Client: How does a binder grip a patch where greasy side chains lie among charged ones? The site is a largely helical surface of an ArsR family transcriptional regulator from the TACK group, mixing tryptophan and valines with lysines and aspartates. The binder is a nanobody.

The target is: MLKLDEEKKRFIEAIGNPSRLKILLVLWKSDKELTVYKICQHTGLGRSAVARHVLMLVNAGLVSRRIYGEIPVYALNTDEPRVRGMVDFFVKTKI

The starting nanobody is: QVQLVESGGGLVQAGGSLRLSCAASGSDLYVKPMGWYRQAPGKQREVVATSNRLGDADYADSVKGRFTISRDNDKNTVDLQMNNLKPEDTADYYCRARIYSSSSWGRDYWGQGTQVTVSS

Predicted structure:
Amino acid sequence: MLKLDEEKKRFIEAIGNPSRLKILLVLWKSDKELTVYKICQHTGLGRSAVARHVLMLVNAGLVSRRIYGEIPVYALNTDEPRVRGMVDFFVKTKI
Amino acid sequence: QVQLVESGGGLVQAGGSLRLSCAASGSDLYVKPMGWYRQAPGKQREVVATSNRLGDADYADSVKGRFTISRDNDKNTVDLQMNNLKPEDTADYYCRARIYSSSSWGRDYWGQGTQVTVSS
């Protein structure tokens, strides 16, 4: 029987969705923090879906959030070891 | 071994056009931003244009509307279309890329440069 602690469960759930994985790829391929609008533009996902998904990624510790005035921007949380492992996977598979 | 190879420089009359090209070659490359920088004699090197893997582009104010950067992620190439060239655009132009691999996190590489001379 596979046993996972809560931290591992949150990670698997966070990356176990095609839309959230697309968002992570877009944030990796960007050289800048992105607004929800720019994430929508690059992923083709709707605004409410992106807003929900980025919040889930922030809560999972994979994405960082900052506020410029009243506008939130997002980037990969490269301080998180799981993000570095995920990026290494992107690099090795040339996604 | 990673190399950036530039081409397309030369002598052109003011108002003319040139297209610069740069290719990143090597095995196992993941190239994130690529861009063009220039250095005129006696001046510091400055950014001209950059492009990321999503196709976003940024330009120096002095070249907006005249220069267009484009990149091919599959070939790891970046081109700079330079239109309405002015004598002030005379410089050595350098390609820069930040490259990720399994052995390194984001190392910068520079090409050897290609000279652009714009005569009045």

Consultant: It has to cover the nonpolar surface while leaving polar groups with a partner or with water. The structures and every change in binding here come from computation, not measurement. Numbering is sequential along each chain, not by an antibody scheme. Each variant is compared with its parent, the best design up to that point.

Client: What happens with Lys32Trp in CDR1 and Ser102Lys in CDR3?

Consultant: The binder's Lys32 lies against target Trp28 and hydrogen-bonds to its backbone, while Ser102 has no lasting contact. The pair is disfavored by the calculation. The nanobody shifts: Trp32 meets target Val91, Lys102 finds no steady partner, and binder Tyr30 loses target Trp28 and Val91 as binder Arg53 engages Trp28. Losing the lysine's hydrogen bond may unseat CDR1, though the two mutations aren't separated.

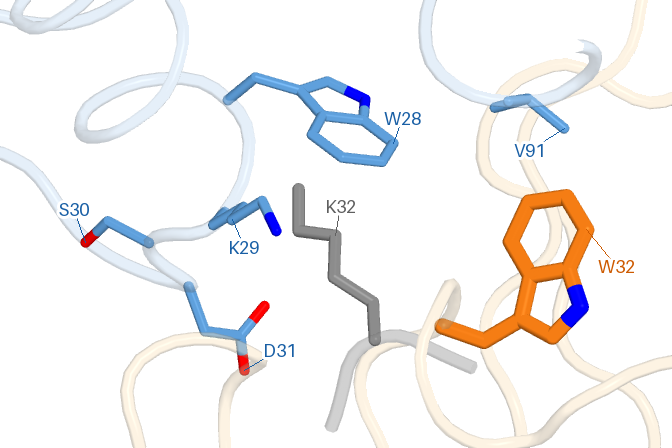
Lys32Trp near target Trp28 and Val91, with the old side chain gray, the new one orange and target residues blue. Dashes in these pictures mark polar contacts in a single prediction; some don't hold up in repeat predictions, and the text doesn't count them.

Client: And Asn52Asp, in CDR2?

Consultant: Asn52 hydrogen-bonds to target Asp31. Computed binding goes up, and this variant becomes the parent. Asp52 rests against target Ser30 and Asp31, and binder Tyr30 gains contact with target Lys94. Two negative charges now sit close together, so perhaps the fit against this loop outweighs their repulsion.

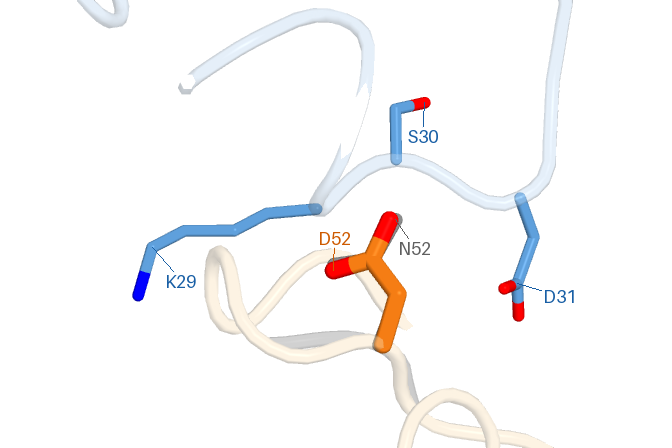
Asn52Asp beside target Lys29, Ser30 and Asp31.

Client: How does Leu54Tyr fare?

Consultant: Leu54, in CDR2, nestles among target Val26, Lys29, Ser30 and His42. Tyrosine is predicted to impair binding severely. The nanobody can no longer be placed reliably, so there are no new contacts to interpret. A long, rigid side chain may not fit where the branched leucine does.

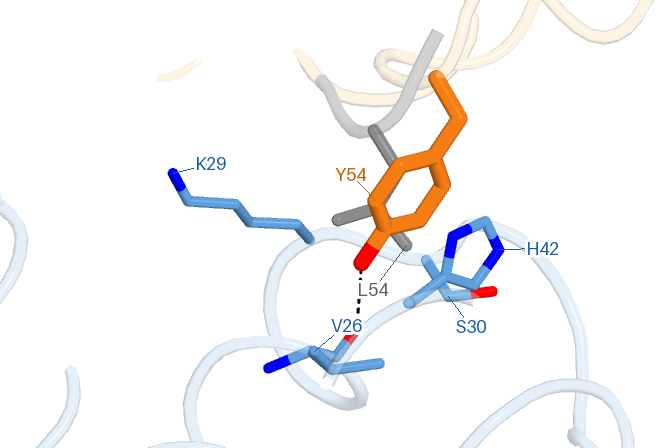
Leu54Tyr with target Val26, Lys29, Ser30 and His42.

Client: What about Pro33Ile together with Ile99Val?

Consultant: Pro33 in CDR1 touches target Asp31, while Ile99 in CDR3 has no persistent contact. The calculation favors the pair, and both are carried forward. Ile33 still touches Asp31, Val99 stays out of the interface, and binder Asp58 comes near the like charge of Asp31. These contacts don't explain the gain, and neither mutation can be credited alone.

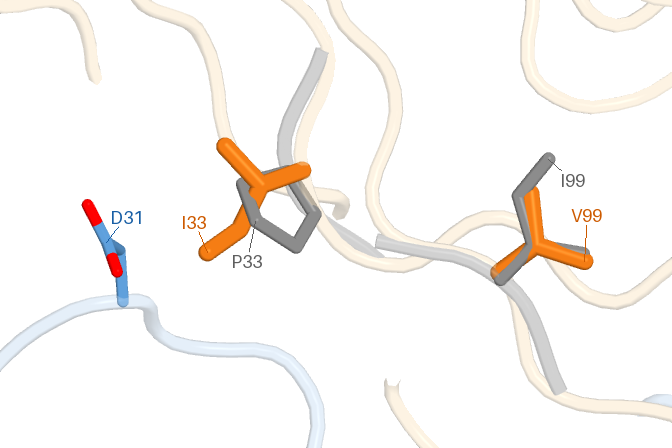
Pro33Ile and Ile99Val, shown with target Asp31.

Client: What does Asp52Glu do?

Consultant: In this parent, Asp52 sits against target Ser30 and Asp31 and hydrogen-bonds to the backbone of Asp31. Computed binding goes down sharply, and no dependable arrangement of the complex emerges. Since the charge is unchanged, the extra methylene probably carries the carboxylate beyond the spot that the shorter aspartate and asparagine occupy.

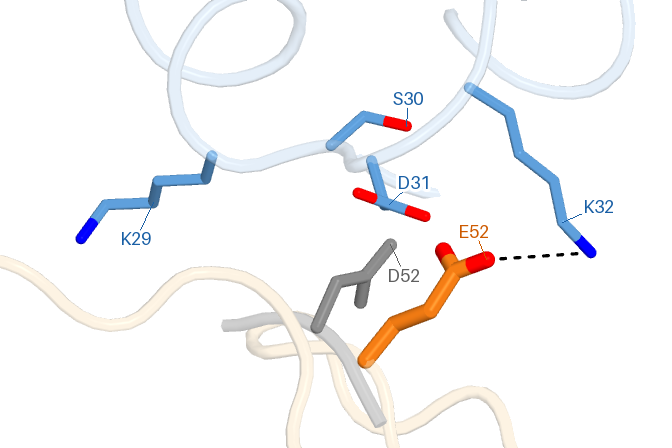
Asp52Glu alongside target Lys29, Ser30, Asp31 and Lys32.

Client: Suppose CDR1 takes both Asp28Tyr and Ile33Tyr.

Consultant: Asp28, salt-bridged to target Lys94 at the start, only grazes it in this parent, and Ile33 contacts target Asp31. This variant is predicted to impair binding. Tyr28 has no stable partner and Tyr33 stays on Asp31. Binder Lys32 loses its hydrogen bond to target Trp28, and binder Asp52 lies near the charge of Asp31. The lost bond may be the cost, but either mutation could be responsible.

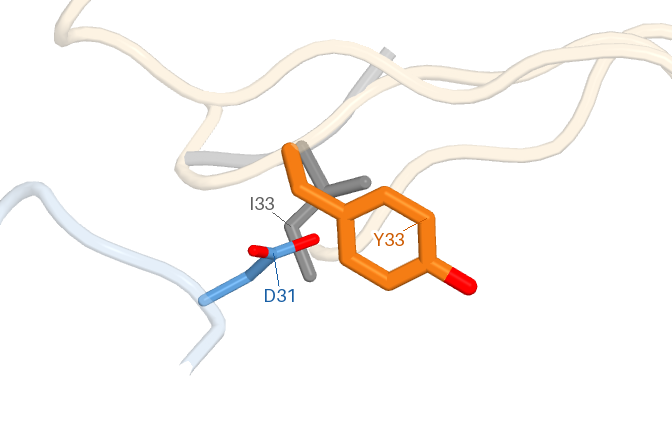
Ile33Tyr next to target Asp31.

Client: And Tyr100Phe, in CDR3?

Consultant: Tyr100 covers target Trp28 and Val91. Removing its hydroxyl is disfavored by the calculation. Phe100 keeps Trp28 but lets go of Val91, which suggests that the hydroxyl helps the side chain span both.

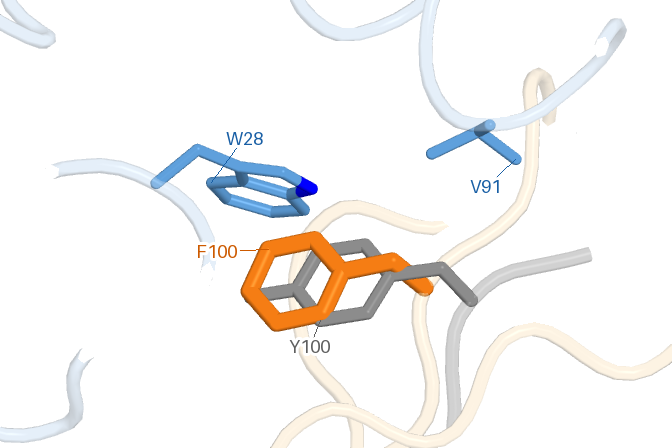
Tyr100Phe with target Trp28 and Val91.

Client: What comes of Leu29Trp?

Consultant: Leu29, in CDR1, just brushes target Lys94. With tryptophan, computed binding goes down. The larger ring makes no consistent contact with the target, so it may disturb the loop while adding nothing to the interface.

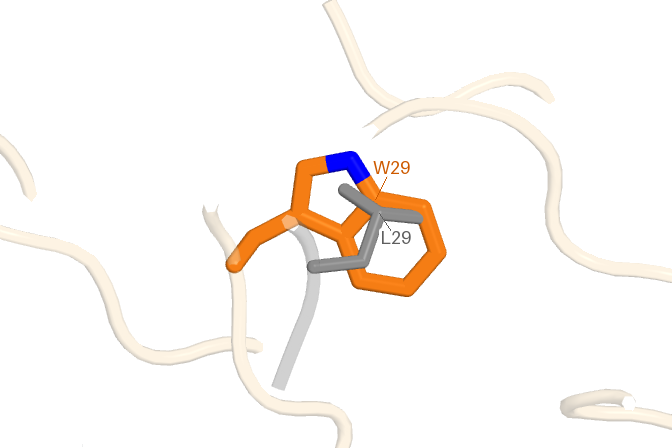
Leu29Trp, with no target residue near enough to be drawn.

Client: How about Arg53Leu, in CDR2?

Consultant: Arg53 lies along target Lys29, with their backbones hydrogen-bonded and their positive charges close. Leucine is predicted to improve binding and joins the parent. It preserves the backbone bond and the packing, and binder Ser102 picks up target Lys92. The likely benefit is shedding the repulsion while still covering the lysine, whose stem is hydrocarbon.

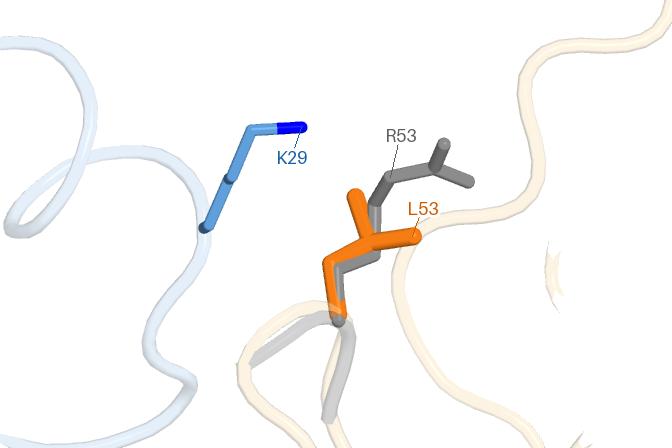
Arg53Leu beside target Lys29.

Client: What is the effect of Tyr30Leu?

Consultant: Tyr30, in CDR1, hydrogen-bonds to target Trp28 and leans on Trp28, Val91 and Lys94. The calculation strongly disfavors the mutation. Leu30 retains contact with Trp28 and Val91 but gives up the hydrogen bond and Lys94. The backbone of binder Leu29 also loses a bond to Lys94, and binder Ser102 leaves target Lys92. Nonpolar contact alone seems insufficient without tyrosine's reach and hydrogen bonding.

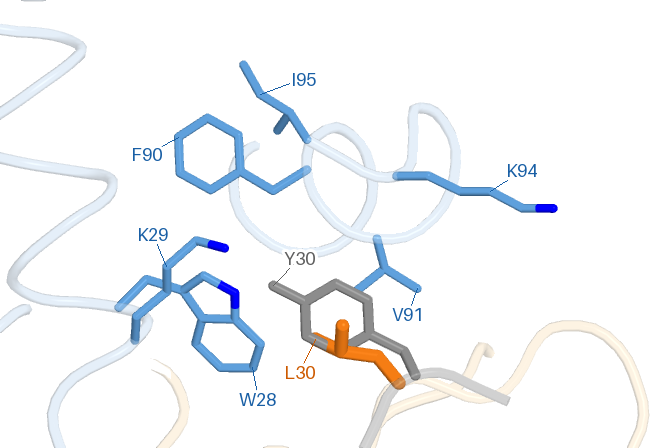
Tyr30Leu among target residues including Trp28, Val91 and Lys94.

Client: And Ser102Gly?

Consultant: Ser102, in CDR3, touches target Lys92 in the parent. Computed binding goes up, so the glycine is kept. Its backbone hydrogen-bonds to target Arg84. Binder Tyr100 adds contact with target Val87 and a hydrogen bond to target Asp88, and binder Trp105 reaches target Trp28, although binder Leu29 and Tyr30 release target Lys94. Glycine's backbone freedom plausibly lets CDR3 settle against the helix.

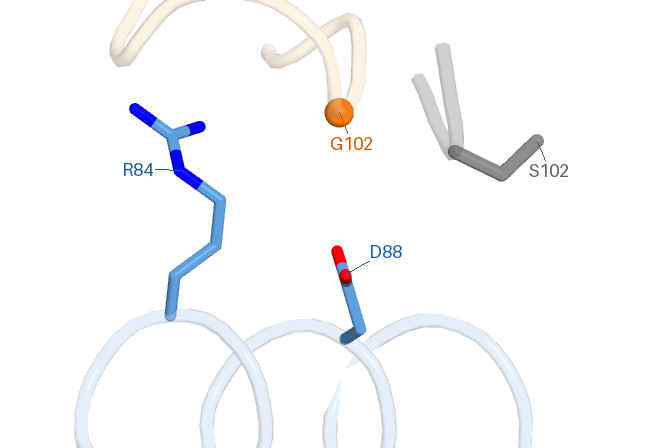
Ser102Gly near target Arg84 and Asp88, with the old binder superimposed on the new pose.

Client: What about Leu53Gly?

Consultant: Leu53 rests on target Lys29 and shares a backbone hydrogen bond with it. Glycine here is predicted to impair binding. The backbone bond survives and binder Tyr30 gains a hydrogen bond to Lys29, but the side-chain packing disappears, which probably accounts for the loss.

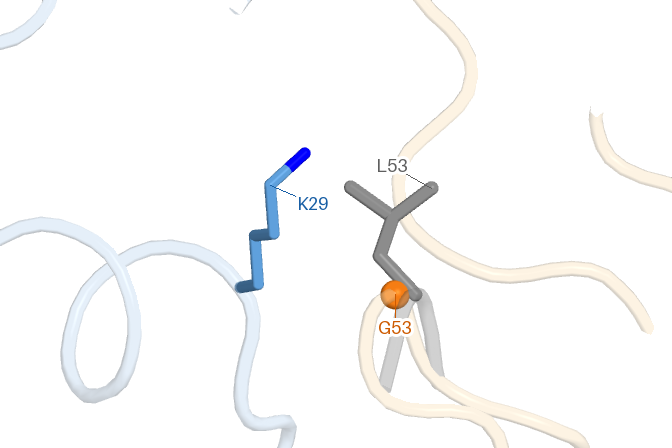
Leu53Gly with target Lys29.

Client: And Leu53Asn?

Consultant: It replaces the same leucine on target Lys29, and the calculation disfavors it. Asn53 keeps the packing and backbone bond, and both it and binder Tyr30 gain hydrogen bonds to Lys29. However, binder Lys32 loses its bond to target Trp28. New hydrogen bonds to a lysine may earn little, because water already supplies them.

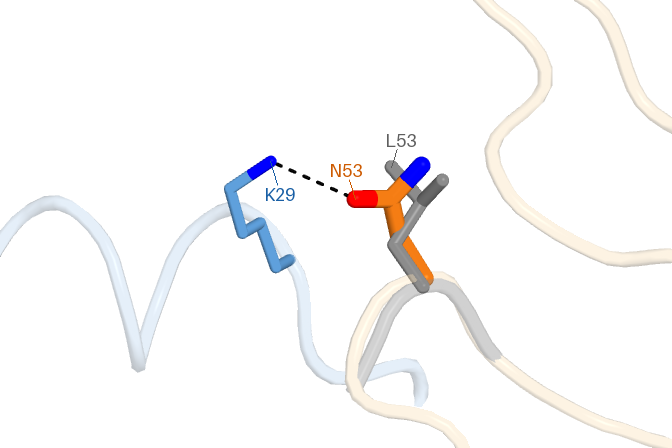
Leu53Asn next to target Lys29.

Client: How does Leu53Trp compare with the parent?

Consultant: Again the starting point is leucine, holding target Lys29 by side chain and backbone. Computed binding goes down steeply. Trp53 still contacts Lys29, but the backbone bond is gone, as is the one from binder Gly102 to target Arg84. The bulk probably pries the partners apart. Taken together, the variants suggest that this position suits a medium-sized nonpolar side chain.

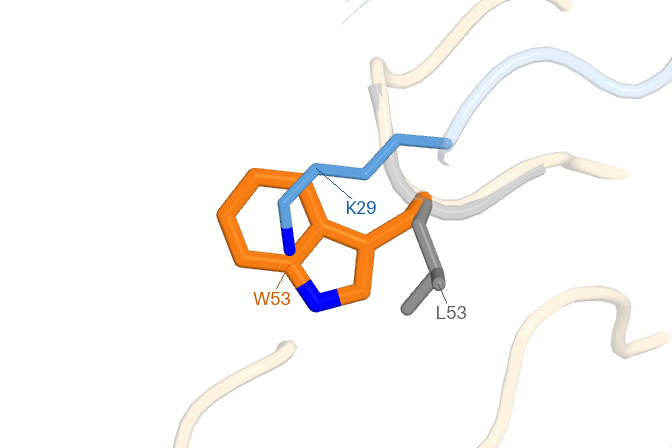
Leu53Trp alongside target Lys29.

Client: What happens with Leu54Phe?

Consultant: Leu54 occupies the niche formed by target Val26, Lys29, Ser30 and His42. Phenylalanine is heavily disfavored by the calculation. It touches the same residues, so the contacts don't account for the drop. Given the tyrosine result, I infer that the niche accommodates an aromatic ring poorly, with or without a hydroxyl.

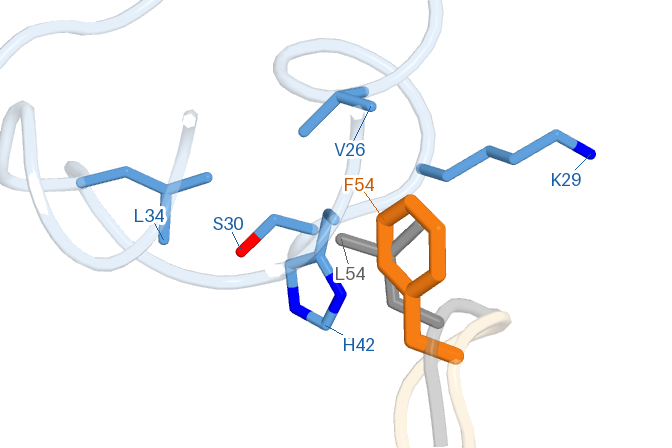
Leu54Phe amid target Val26, Lys29, Ser30, Leu34 and His42.

Client: And Lys32Val on the binder?

Consultant: That lysine still lies against target Trp28 and bonds to its backbone. Valine is predicted to impair binding greatly. It touches target Trp28 and Asp31, but the hydrogen bond is lost. Binder Asp52 leaves Asp31 and pairs with the target's own Lys32, while binder Arg98 forms a salt bridge with Asp31. These new charge pairs apparently cannot replace the bonds to the target's backbone. The earlier tryptophan at this position also lacks the bond to Trp28.

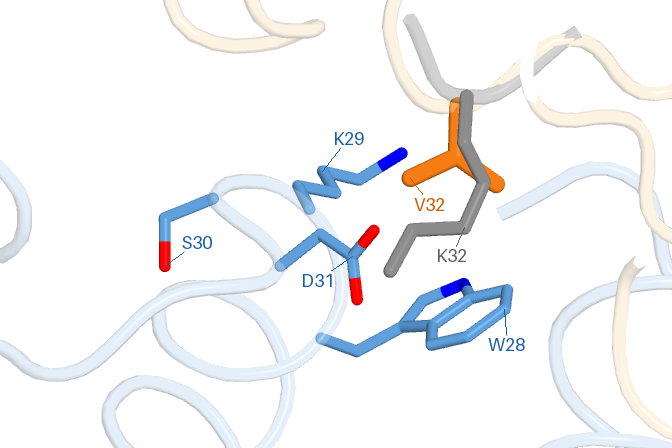
Lys32Val near target Trp28, Lys29, Ser30 and Asp31.

Client: Which design comes out best overall?

Consultant: The one carrying Pro33Ile, Asn52Asp, Arg53Leu, Ile99Val and Ser102Gly. Its predicted binding is far better than that of the starting nanobody, and its interface is modelled with confidence.

Its sequence is: QVQLVESGGGLVQAGGSLRLSCAASGSDLYVKIMGWYRQAPGKQREVVATSDLLGDADYADSVKGRFTISRDNDKNTVDLQMNNLKPEDTADYYCRARVYSGSSWGRDYWGQGTQVTVSS

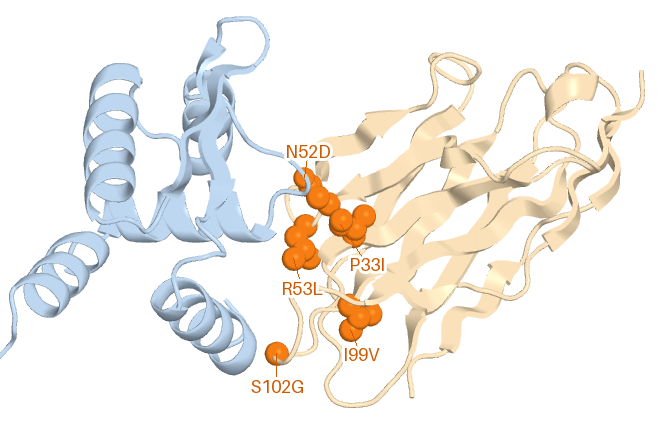
The whole final complex, with the target pale blue, the binder pale orange and side chains that differ from the start as orange spheres.

Client: So what does this target want from a binder?

Consultant: The predictions favor aromatic cover over target Trp28, Val87 and Val91, supplied by binder Tyr30, Tyr100 and Trp105, with both tyrosines also making hydrogen bonds. They favor lysine at binder position 32 to reach the backbone of Trp28, and glycine at 102, whose backbone meets target Arg84.

In CDR2, they favor a short aspartate at 52 against the target's Ser30 and Asp31, leucine at 53 along target Lys29, and leucine at 54 in the niche by target Val26 and His42. Binder Asp56 and Asp58 form salt bridges with target Lys38 and Lys32 respectively, though no variant tests them.

The predictions argue against aromatic bulk at binder positions 53 and 54, a longer acid at 52, a positive charge at 53, and trimming either tyrosine. They also favor preserving hydrogen bonds to the target's backbone, since added side-chain contacts do not appear to make up for losing them.